Antibody design against a bacterial carrier domain: how each swap fared at the interface

The binder covers a compact, mostly helical surface on the target, a carrier domain-containing protein from Micromonosporaceae. The middle of this surface is greasy, lined with isoleucine, methionine, proline and phenylalanine. A glycine-rich loop carrying an aspartate lies on one side, with a glutamate nearby, and an arginine sits on another. Carrier domains of this family typically hold their cargo on a prosthetic group attached to a conserved serine.

Target sequence: MSIEVSHVLQVVLDAWERTLGIEGIHRDDNFFELGGDSITAIRMVPLISDATGADLGPMAVFDYPTPQGMAEGVVSLLESE
Starting antibody, heavy chain (HC) and light chain (LC) variable domains: VH: EVQLVESGGGLVQPGGSLRLSCAASGFTLGGDSMHWVRQAPGKGLEWVASISGSGRATSYADSVKGRFTISADTSKNTAYLQMNSLRAEDTAVYYCARLALTAVGGTAQLTMYWGQGTLVTVSS VL: DIQMTQSPSSLSASVGDRVTITCRASQSISRFLAWYQQKPGKAPKLLIYSATNLQSGVPSRFSGSRSGTDFTLTISSLQPEDFATYYCQQLYDYPLTFGQGTKVEIK

Backbone model:
Amino acid sequence: MSIEVSHVLQVVLDAWERTLGIEGIHRDDNFFELGGDSITAIRMVPLISDATGADLGPMAVFDYPTPQGMAEGVVSLLESE
Amino acid sequence: EVQLVESGGGLVQPGGSLRLSCAASGFTLGGDSMHWVRQAPGKGLEWVASISGSGRATSYADSVKGRFTISADTSKNTAYLQMNSLRAEDTAVYYCARLALTAVGGTAQLTMYWGQGTLVTVSS
Amino acid sequence: DIQMTQSPSSLSASVGDRVTITCRASQSISRFLAWYQQKPGKAPKLLIYSATNLQSGVPSRFSGSRSGTDFTLTISSLQPEDFATYYCQQLYDYPLTFGQGTKVEIK
């Protein structure tokens, strides 16, 4: 069963918006340019891991600094098991 | 070697202004967030303000919101705290600090590195 | 805001004693708690990060533990150089609040 990147992208966007306290985040926006930092990162990554079941590392935002990239990373992790 | 050196402290009258600087070396601003923490004489530690590594996000303690502004100049590798409308209760040693996020064994680690502090005295 | 309740506010102990200092967070902060030692006129010195990890160069008599929202700093055998004030700090959410401090006096 394939995992839709577009569904995971919405999960990622919701987690980012909750954590950063902003709306209208675009899939290519950069977490740190939006005002993300180490504090928001440690709270945001578990939200995505819990919602998707993917085991994202704590440094995930440095590997995937955009919502689109993070969504693709999540799908890749889930499909590689 | 990472070092943080605060400067700009001094004596100022209530209602006055003062700008603190924090010169960083051994790392480049733009990655780690920078923070100001203060300690009034004989009192505990109080977090005051933070700025993200990008310079785009700032946070302030309620006690200073609207009066203090944190900023950074990456070309000078320096963070600043502009303090306006100073009050006697703002008298404190002000520490600059860097907060670093690392991963050790897949586990997030947050570590705060401190400067030596600069004294601000607000007195008539 | 997350409140950090630190106790005791002060204590006196003899060299060689086991000393325990506690912090309780008003809500979950995961493991993102630091312990600091501060001597008069000096910046705080990191002892423990992430609740349980000993910072490099810190003597092994210092340790940290966590049970839910209760955090403990332990000095297994107090030394004369351990006279200082100790603080906890949560690094989970803004404002990055500290405990009130514990002053440790050597008898």

Residues are numbered sequentially along each chain. Structures and outcomes alike were computed by a structural model; they are plausible, but no experiment has tested them.

In the starting model, the third heavy-chain loop supplied the greasy core: HC Leu99 lay on the target's Ile39, HC Leu101 on Ser38, Ile42, Met59 and Phe62, and HC Leu110 on Ile42. The second heavy-chain loop held the target's backbone through HC Ser54, at Phe32, and HC Arg56, at Glu33. On the light chain, Asp93 formed a salt bridge with the target's Arg43, while Tyr94 hydrogen-bonded to Asp37 and rested on Ile39.

The first candidate carried HC p.Leu110Tyr / LC p.Asp93Asn. HC Leu110 had covered the target's Ile42, and LC Asp93 had paired with Arg43. The combination was predicted to be strongly damaging, and the current lead stayed in place. The model gave no trustworthy placement for the new side chains. Asparagine has no charge, so it could not have kept the salt bridge, which may be part of the reason.

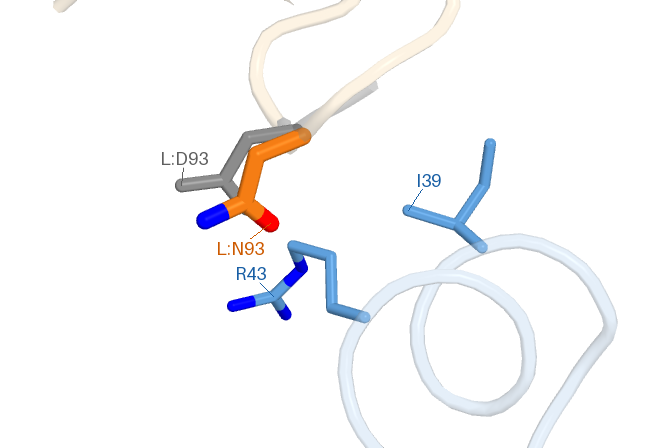
LC p.Asp93Asn laid onto the earlier design's pose, near the target's Ile39 and Arg43, with the old side chain gray, the new one orange and the target's residues blue. Each close-up shows one of several predicted models, with close polar atoms joined by dashes; the text counts only contacts that most of the models share.

The next candidate was HC p.Leu99Lys / p.Gly106Ser / p.Leu110Tyr with LC p.Asp93Asn. Two of these swaps were repeated; of the new ones, HC Leu99 had sat on the target's Ile39 and HC Gly106 had only brushed Pro58. Predicted affinity fell steeply, and the lead was kept. Again no reliable arrangement emerged. A charged lysine is probably a poor replacement for a leucine facing an isoleucine, though the four swaps cannot be separated.

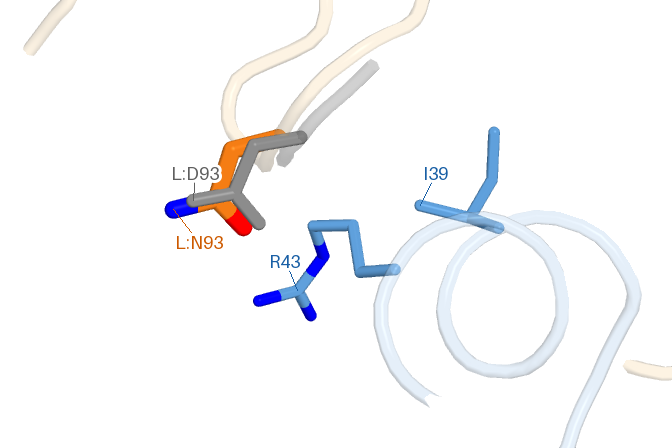
LC p.Asp93Asn from the four-swap candidate, laid onto the earlier design's pose near the target's Ile39 and Arg43.

Then came HC p.Ser54Lys / p.Ala108Pro with LC p.Asp93Arg / p.Tyr94Val. HC Ser54 had bonded to the backbone of the target's Phe32, HC Ala108 had rested on Pro58, and the two light-chain residues had held Arg43 and Asp37. This candidate ranked far lower and was set aside. The binder settled in a different pose, with LC Arg93 now paired to the target's Asp50 and LC Val94 only grazing Ile39 and Ile42. An arginine facing Arg43 would be repelled, which may have helped shift the pose.

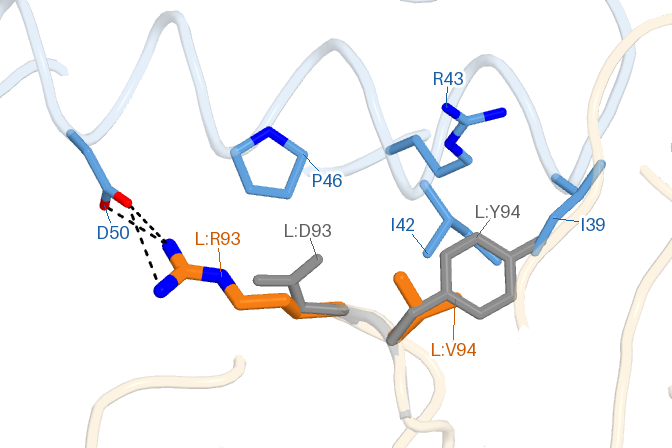
LC p.Asp93Arg and p.Tyr94Val, with the old binder laid onto the new pose, near the target's Ile39, Ile42, Arg43, Pro46 and Asp50.

The following candidate paired HC p.Gly30Ser with LC p.Phe32Tyr. HC Gly30 had made no steady contact, while LC Phe32 had covered the target's Ile42. The pair was predicted to be advantageous and became the current lead. LC Tyr32 still lay on Ile42, HC Ser30 came close to Phe32, and the backbone of HC Gly31 gained a hydrogen bond to Ser38; HC Arg56 lost its packing on Glu33 but kept its hydrogen bond. Tyrosine probably fitted because it is still aromatic, but neither swap was tested alone.

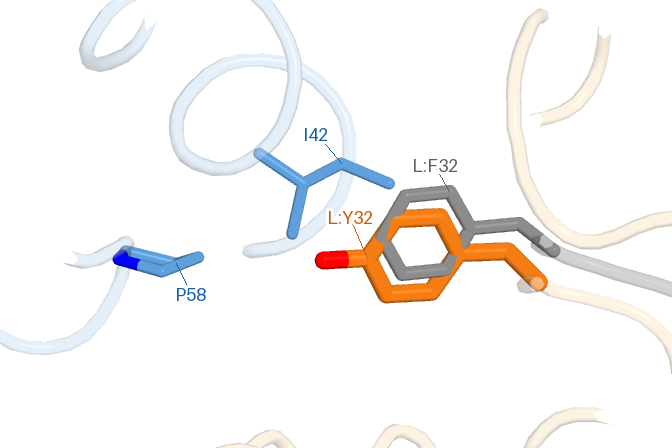
LC p.Phe32Tyr near the target's Ile42 and Pro58.

On this lead, HC p.Gly31Ala / p.Arg56Glu changed two neighbours of the glycine-rich loop. The backbone of HC Gly31 had just gained its bond to the target's Ser38, and HC Arg56 held the backbone of Glu33. The model predicted a loss, so the lead did not change. Both hydrogen bonds disappeared; HC Ala31 merely skimmed Phe32, and HC Glu56 had only light contacts around Glu33. The new glutamate probably sat badly beside another acid.

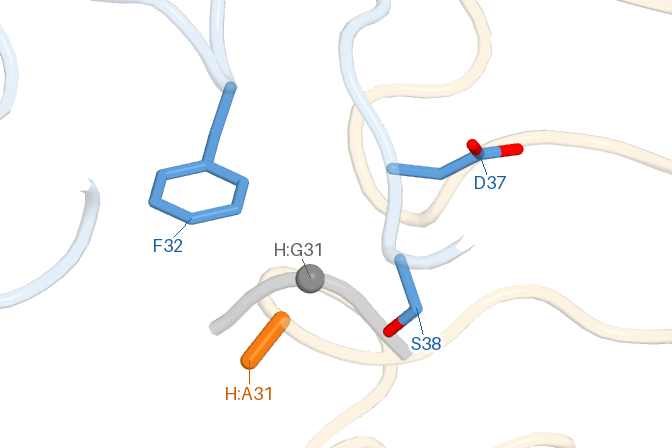
HC p.Gly31Ala near the target's Phe32, Asp37 and Ser38.

HC p.Ser54His was tried next with LC p.Tyr32Ala / p.Tyr92Phe. HC Ser54 had held the backbone of the target's Phe32, LC Tyr32 had covered Ile42, and LC Tyr92 had packed on Ile42 and Arg43 while its backbone bonded to Arg43. The set was predicted to be severely damaging, and it was dropped. HC His54 lost the bond, LC Ala32 scarcely reached Ile42, and LC Phe92 moved to Leu47. The small alanine probably left Ile42 less well covered.

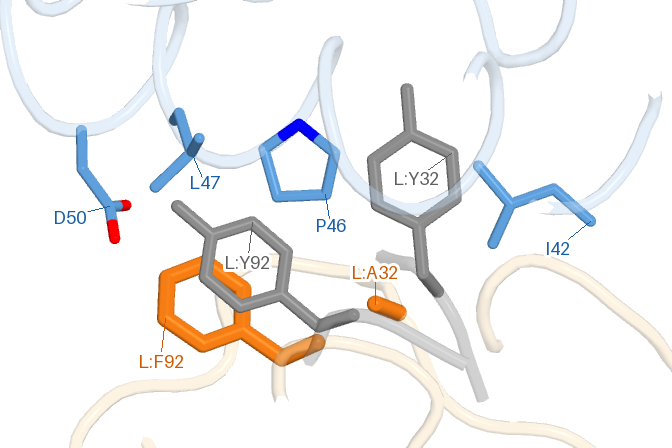
LC p.Tyr92Phe and p.Tyr32Ala, with the old binder laid onto the new pose, near the target's Ile42, Pro46, Leu47 and Asp50.

Another candidate combined HC p.Ser33Leu / p.Leu101Tyr / p.Ala108Pro with LC p.Tyr92Phe. HC Ser33 had lightly touched the target's Asp37, HC Leu101 had filled the greasy centre, HC Ala108 had lain on Pro58 and Met59, and LC Tyr92 had covered Ile42 and Arg43. It ranked far below the lead, which was retained. Yet HC Tyr101 reached more of the target, adding Ile42, Pro58 and a hydrogen bond to the backbone of Pro58. Against that, the hydrogen bonds from HC Gly31 and HC Ser54 were lost. Bulkier side chains may have pushed the first two heavy-chain loops out of place.

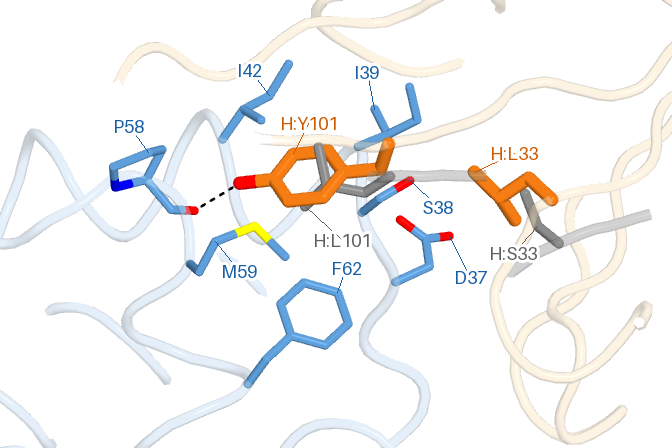
HC p.Leu101Tyr and p.Ser33Leu near the target's Asp37, Ser38, Ile39, Ile42, Pro58, Met59 and Phe62.

HC p.Ser54Gly / p.Arg56Ser with LC p.Tyr94Glu altered three polar contacts: HC Ser54 and HC Arg56 to the backbone of the target's Phe32 and Glu33, and LC Tyr94 to Asp37. Predicted affinity dropped heavily, leaving the lead untouched. HC Gly54 touched nothing steadily, and HC Ser56 bonded to the backbone of Gly35 instead. LC Glu94 still lay on Ile39 but brought a negative charge close to Asp37, a likely source of repulsion.

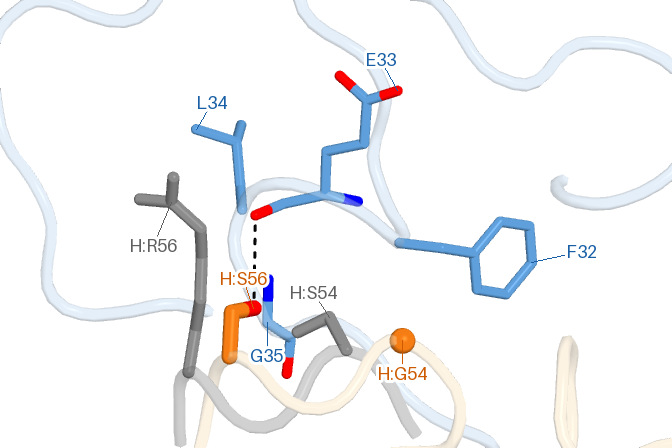
HC p.Arg56Ser and p.Ser54Gly near the target's Phe32, Glu33, Leu34 and Gly35.

The second heavy-chain loop changed again in HC p.Ser52Gly / p.Arg56Glu. HC Ser52 had packed on the target's Gly35, and HC Arg56 had bonded to the backbone of Glu33. This too was predicted to be a large loss, and the lead held. HC Gly52 only brushed Asp37, while HC Glu56 packed directly against Glu33. Two like charges side by side are the likely problem, though the glycine may share the blame.

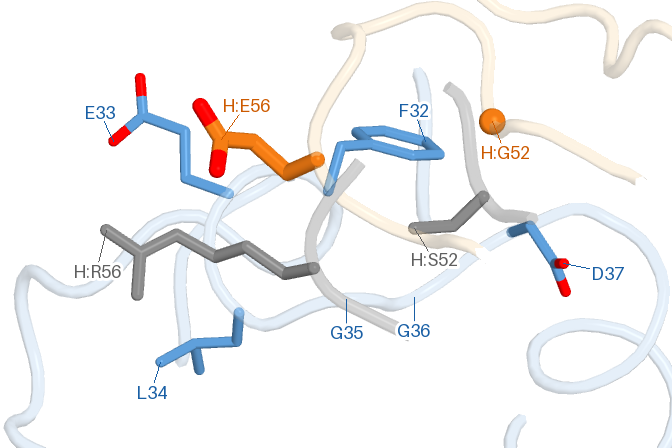
HC p.Arg56Glu and p.Ser52Gly near the target's Phe32, Glu33, Leu34, Gly35, Gly36 and Asp37.

With HC p.Leu110Phe / LC p.Leu91Ile, one greasy residue replaced another at both sites. HC Leu110 had rested on the target's Ser38 and Ile42, and LC Leu91 had lightly touched Ile39 and Ile42. The candidate ranked lower and was not carried forward. Both new side chains met the same target residues as before, so the contacts do not explain the predicted loss.

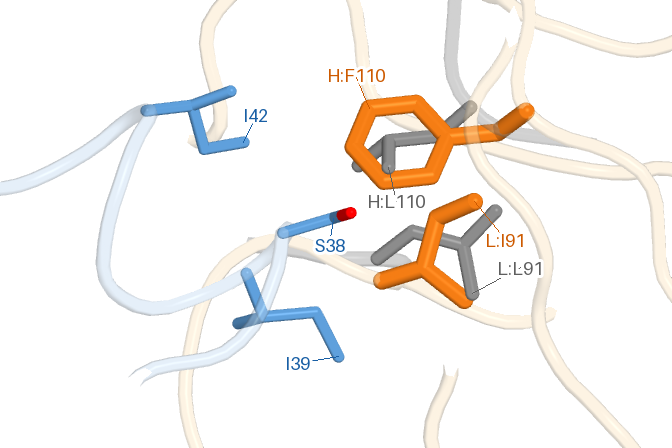
HC p.Leu110Phe and LC p.Leu91Ile near the target's Ser38, Ile39 and Ile42.

HC p.Ala57Ser / p.Ala103Gly / p.Met112Phe followed. HC Ala57 had packed on the target's Gly35, HC Ala103 had brushed Met59, and HC Met112 had touched nothing steadily. The trio brought a predicted gain and became the current lead. The direct contacts of the three sites hardly changed; elsewhere LC Tyr94 gained packing on Asp37, while HC Leu110 lost its hold on Ile42. The contacts do not show which swap helped.

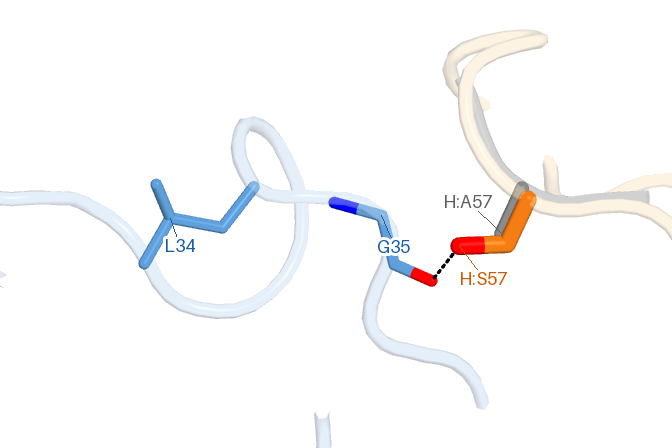
HC p.Ala57Ser near the target's Leu34 and Gly35.

HC p.Thr111Asn / LC p.Asp93Glu came next. HC Thr111 had no steady contact, and LC Asp93 held its salt bridge to the target's Arg43. The pair was predicted to be tolerated, with no real change in rank, so the lead stayed as it was. LC Glu93 kept both the packing and the salt bridge, as expected of a side chain with the same charge.

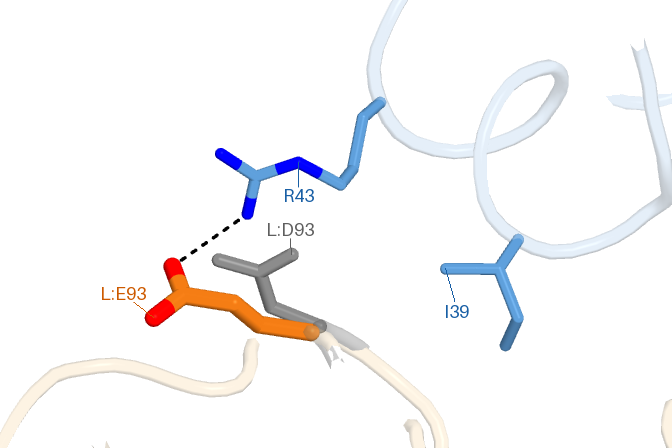
LC p.Asp93Glu near the target's Ile39 and Arg43.

The same light-chain swap returned in HC p.Leu29Phe / LC p.Asn53Ser / p.Asp93Glu. HC Leu29 and LC Asn53 had made no steady contact, and LC Asp93 had again paired with the target's Arg43. The ranking was once more about level, and the lead was kept. LC Glu93 preserved the salt bridge, and neither of the other new residues reached the target.

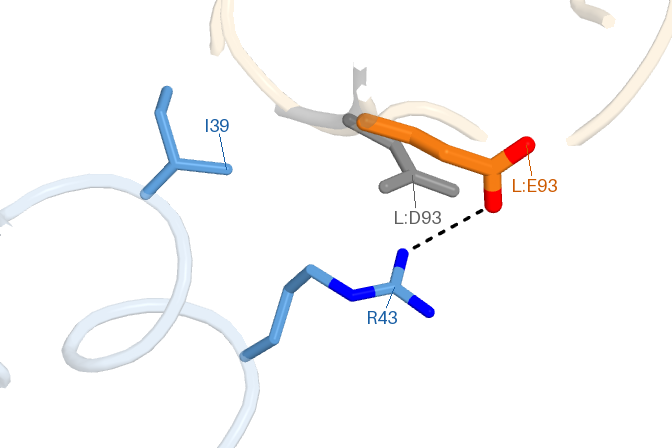
LC p.Asp93Glu, here with HC p.Leu29Phe and LC p.Asn53Ser, near the target's Ile39 and Arg43.

HC p.Thr28Leu / p.Leu29Phe with LC p.Tyr32Trp / p.Thr52Ser was a set in which only LC Tyr32 had touched the target, at Ile42. It ranked higher and replaced the lead. LC Trp32 covered both Ile42 and Pro58, and HC Leu101 also packed on Ile42. The larger aromatic surface probably contributed, but the other three swaps came with it and cannot be ruled out.

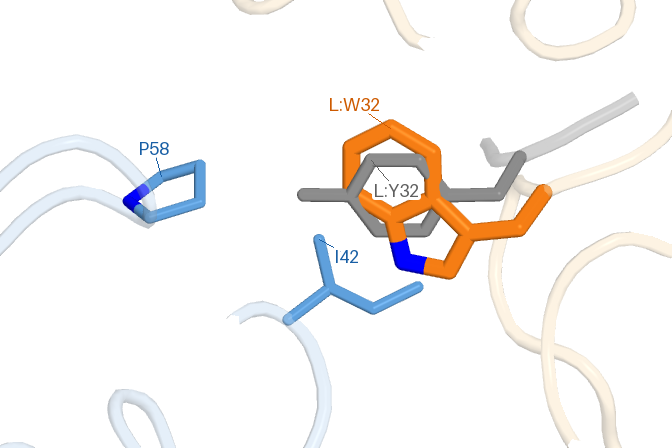
LC p.Tyr32Trp near the target's Ile42 and Pro58.

HC p.Leu99Trp / LC p.Tyr94Lys was then tried on the new lead. HC Leu99 had lain on the target's Ile39, and LC Tyr94 had bonded to Asp37 and packed on Asp37 and Ile39. The pair was predicted to be highly damaging, so the lead survived. LC Lys94 did form a salt bridge with Asp37, but HC Trp99 only touched Ser38, and packing on Ile39, Phe32 and Met59 was lost. One new charge pair probably could not repay that greasy contact.

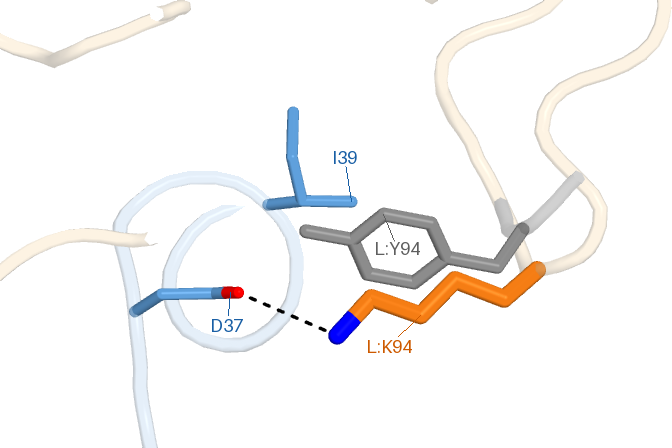
LC p.Tyr94Lys near the target's Asp37 and Ile39.

The overall best was therefore the candidate that introduced LC Trp32, which also carried the swaps kept earlier. It ranked far above the starting design.

Best design, heavy and light chain variable domains: VH: EVQLVESGGGLVQPGGSLRLSCAASGFLFSGDSMHWVRQAPGKGLEWVASISGSGRSTSYADSVKGRFTISADTSKNTAYLQMNSLRAEDTAVYYCARLALTGVGGTAQLTFYWGQGTLVTVSS VL: DIQMTQSPSSLSASVGDRVTITCRASQSISRWLAWYQQKPGKAPKLLIYSASNLQSGVPSRFSGSRSGTDFTLTISSLQPEDFATYYCQQLYDYPLTFGQGTKVEIK

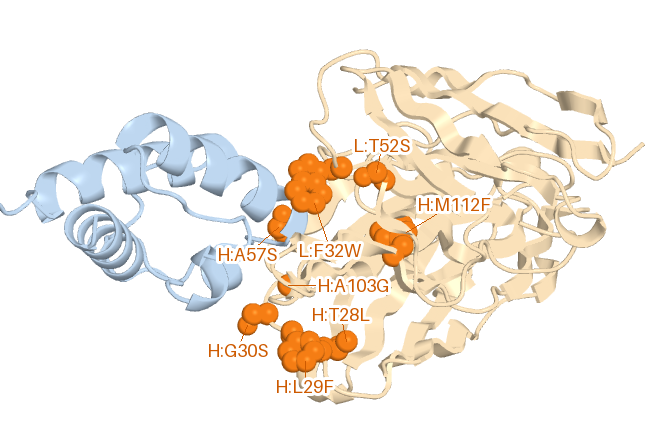
The whole final complex, with the target pale blue, the binder pale orange and the side chains that differ from the start shown as orange spheres.

For this target, the predictions favor a greasy centre framed by a few well-placed polar contacts. HC Leu99 and HC Leu101 suited Ile39 and the Ile42, Met59 and Phe62 patch; every replacement tried there ranked far lower, though always alongside other swaps. Leucine also looked safest at HC 110. At LC 32, a broad aromatic side chain over Ile42 is favored, and alanine appeared only in a failing set.

Around the rim, LC 93 should be acidic to pair with the target's Arg43: glutamate was tolerated, while asparagine and arginine appeared only in poor candidates. LC Tyr94 is best kept, since valine, glutamate and lysine all came with large predicted losses. HC Ser54 and HC Arg56 should keep holding the target's backbone, and an acid at HC 56 is best avoided beside Glu33. HC Gly31 also seems worth keeping for its backbone bond to Ser38, although its only replacement was tested together with a change at HC 56.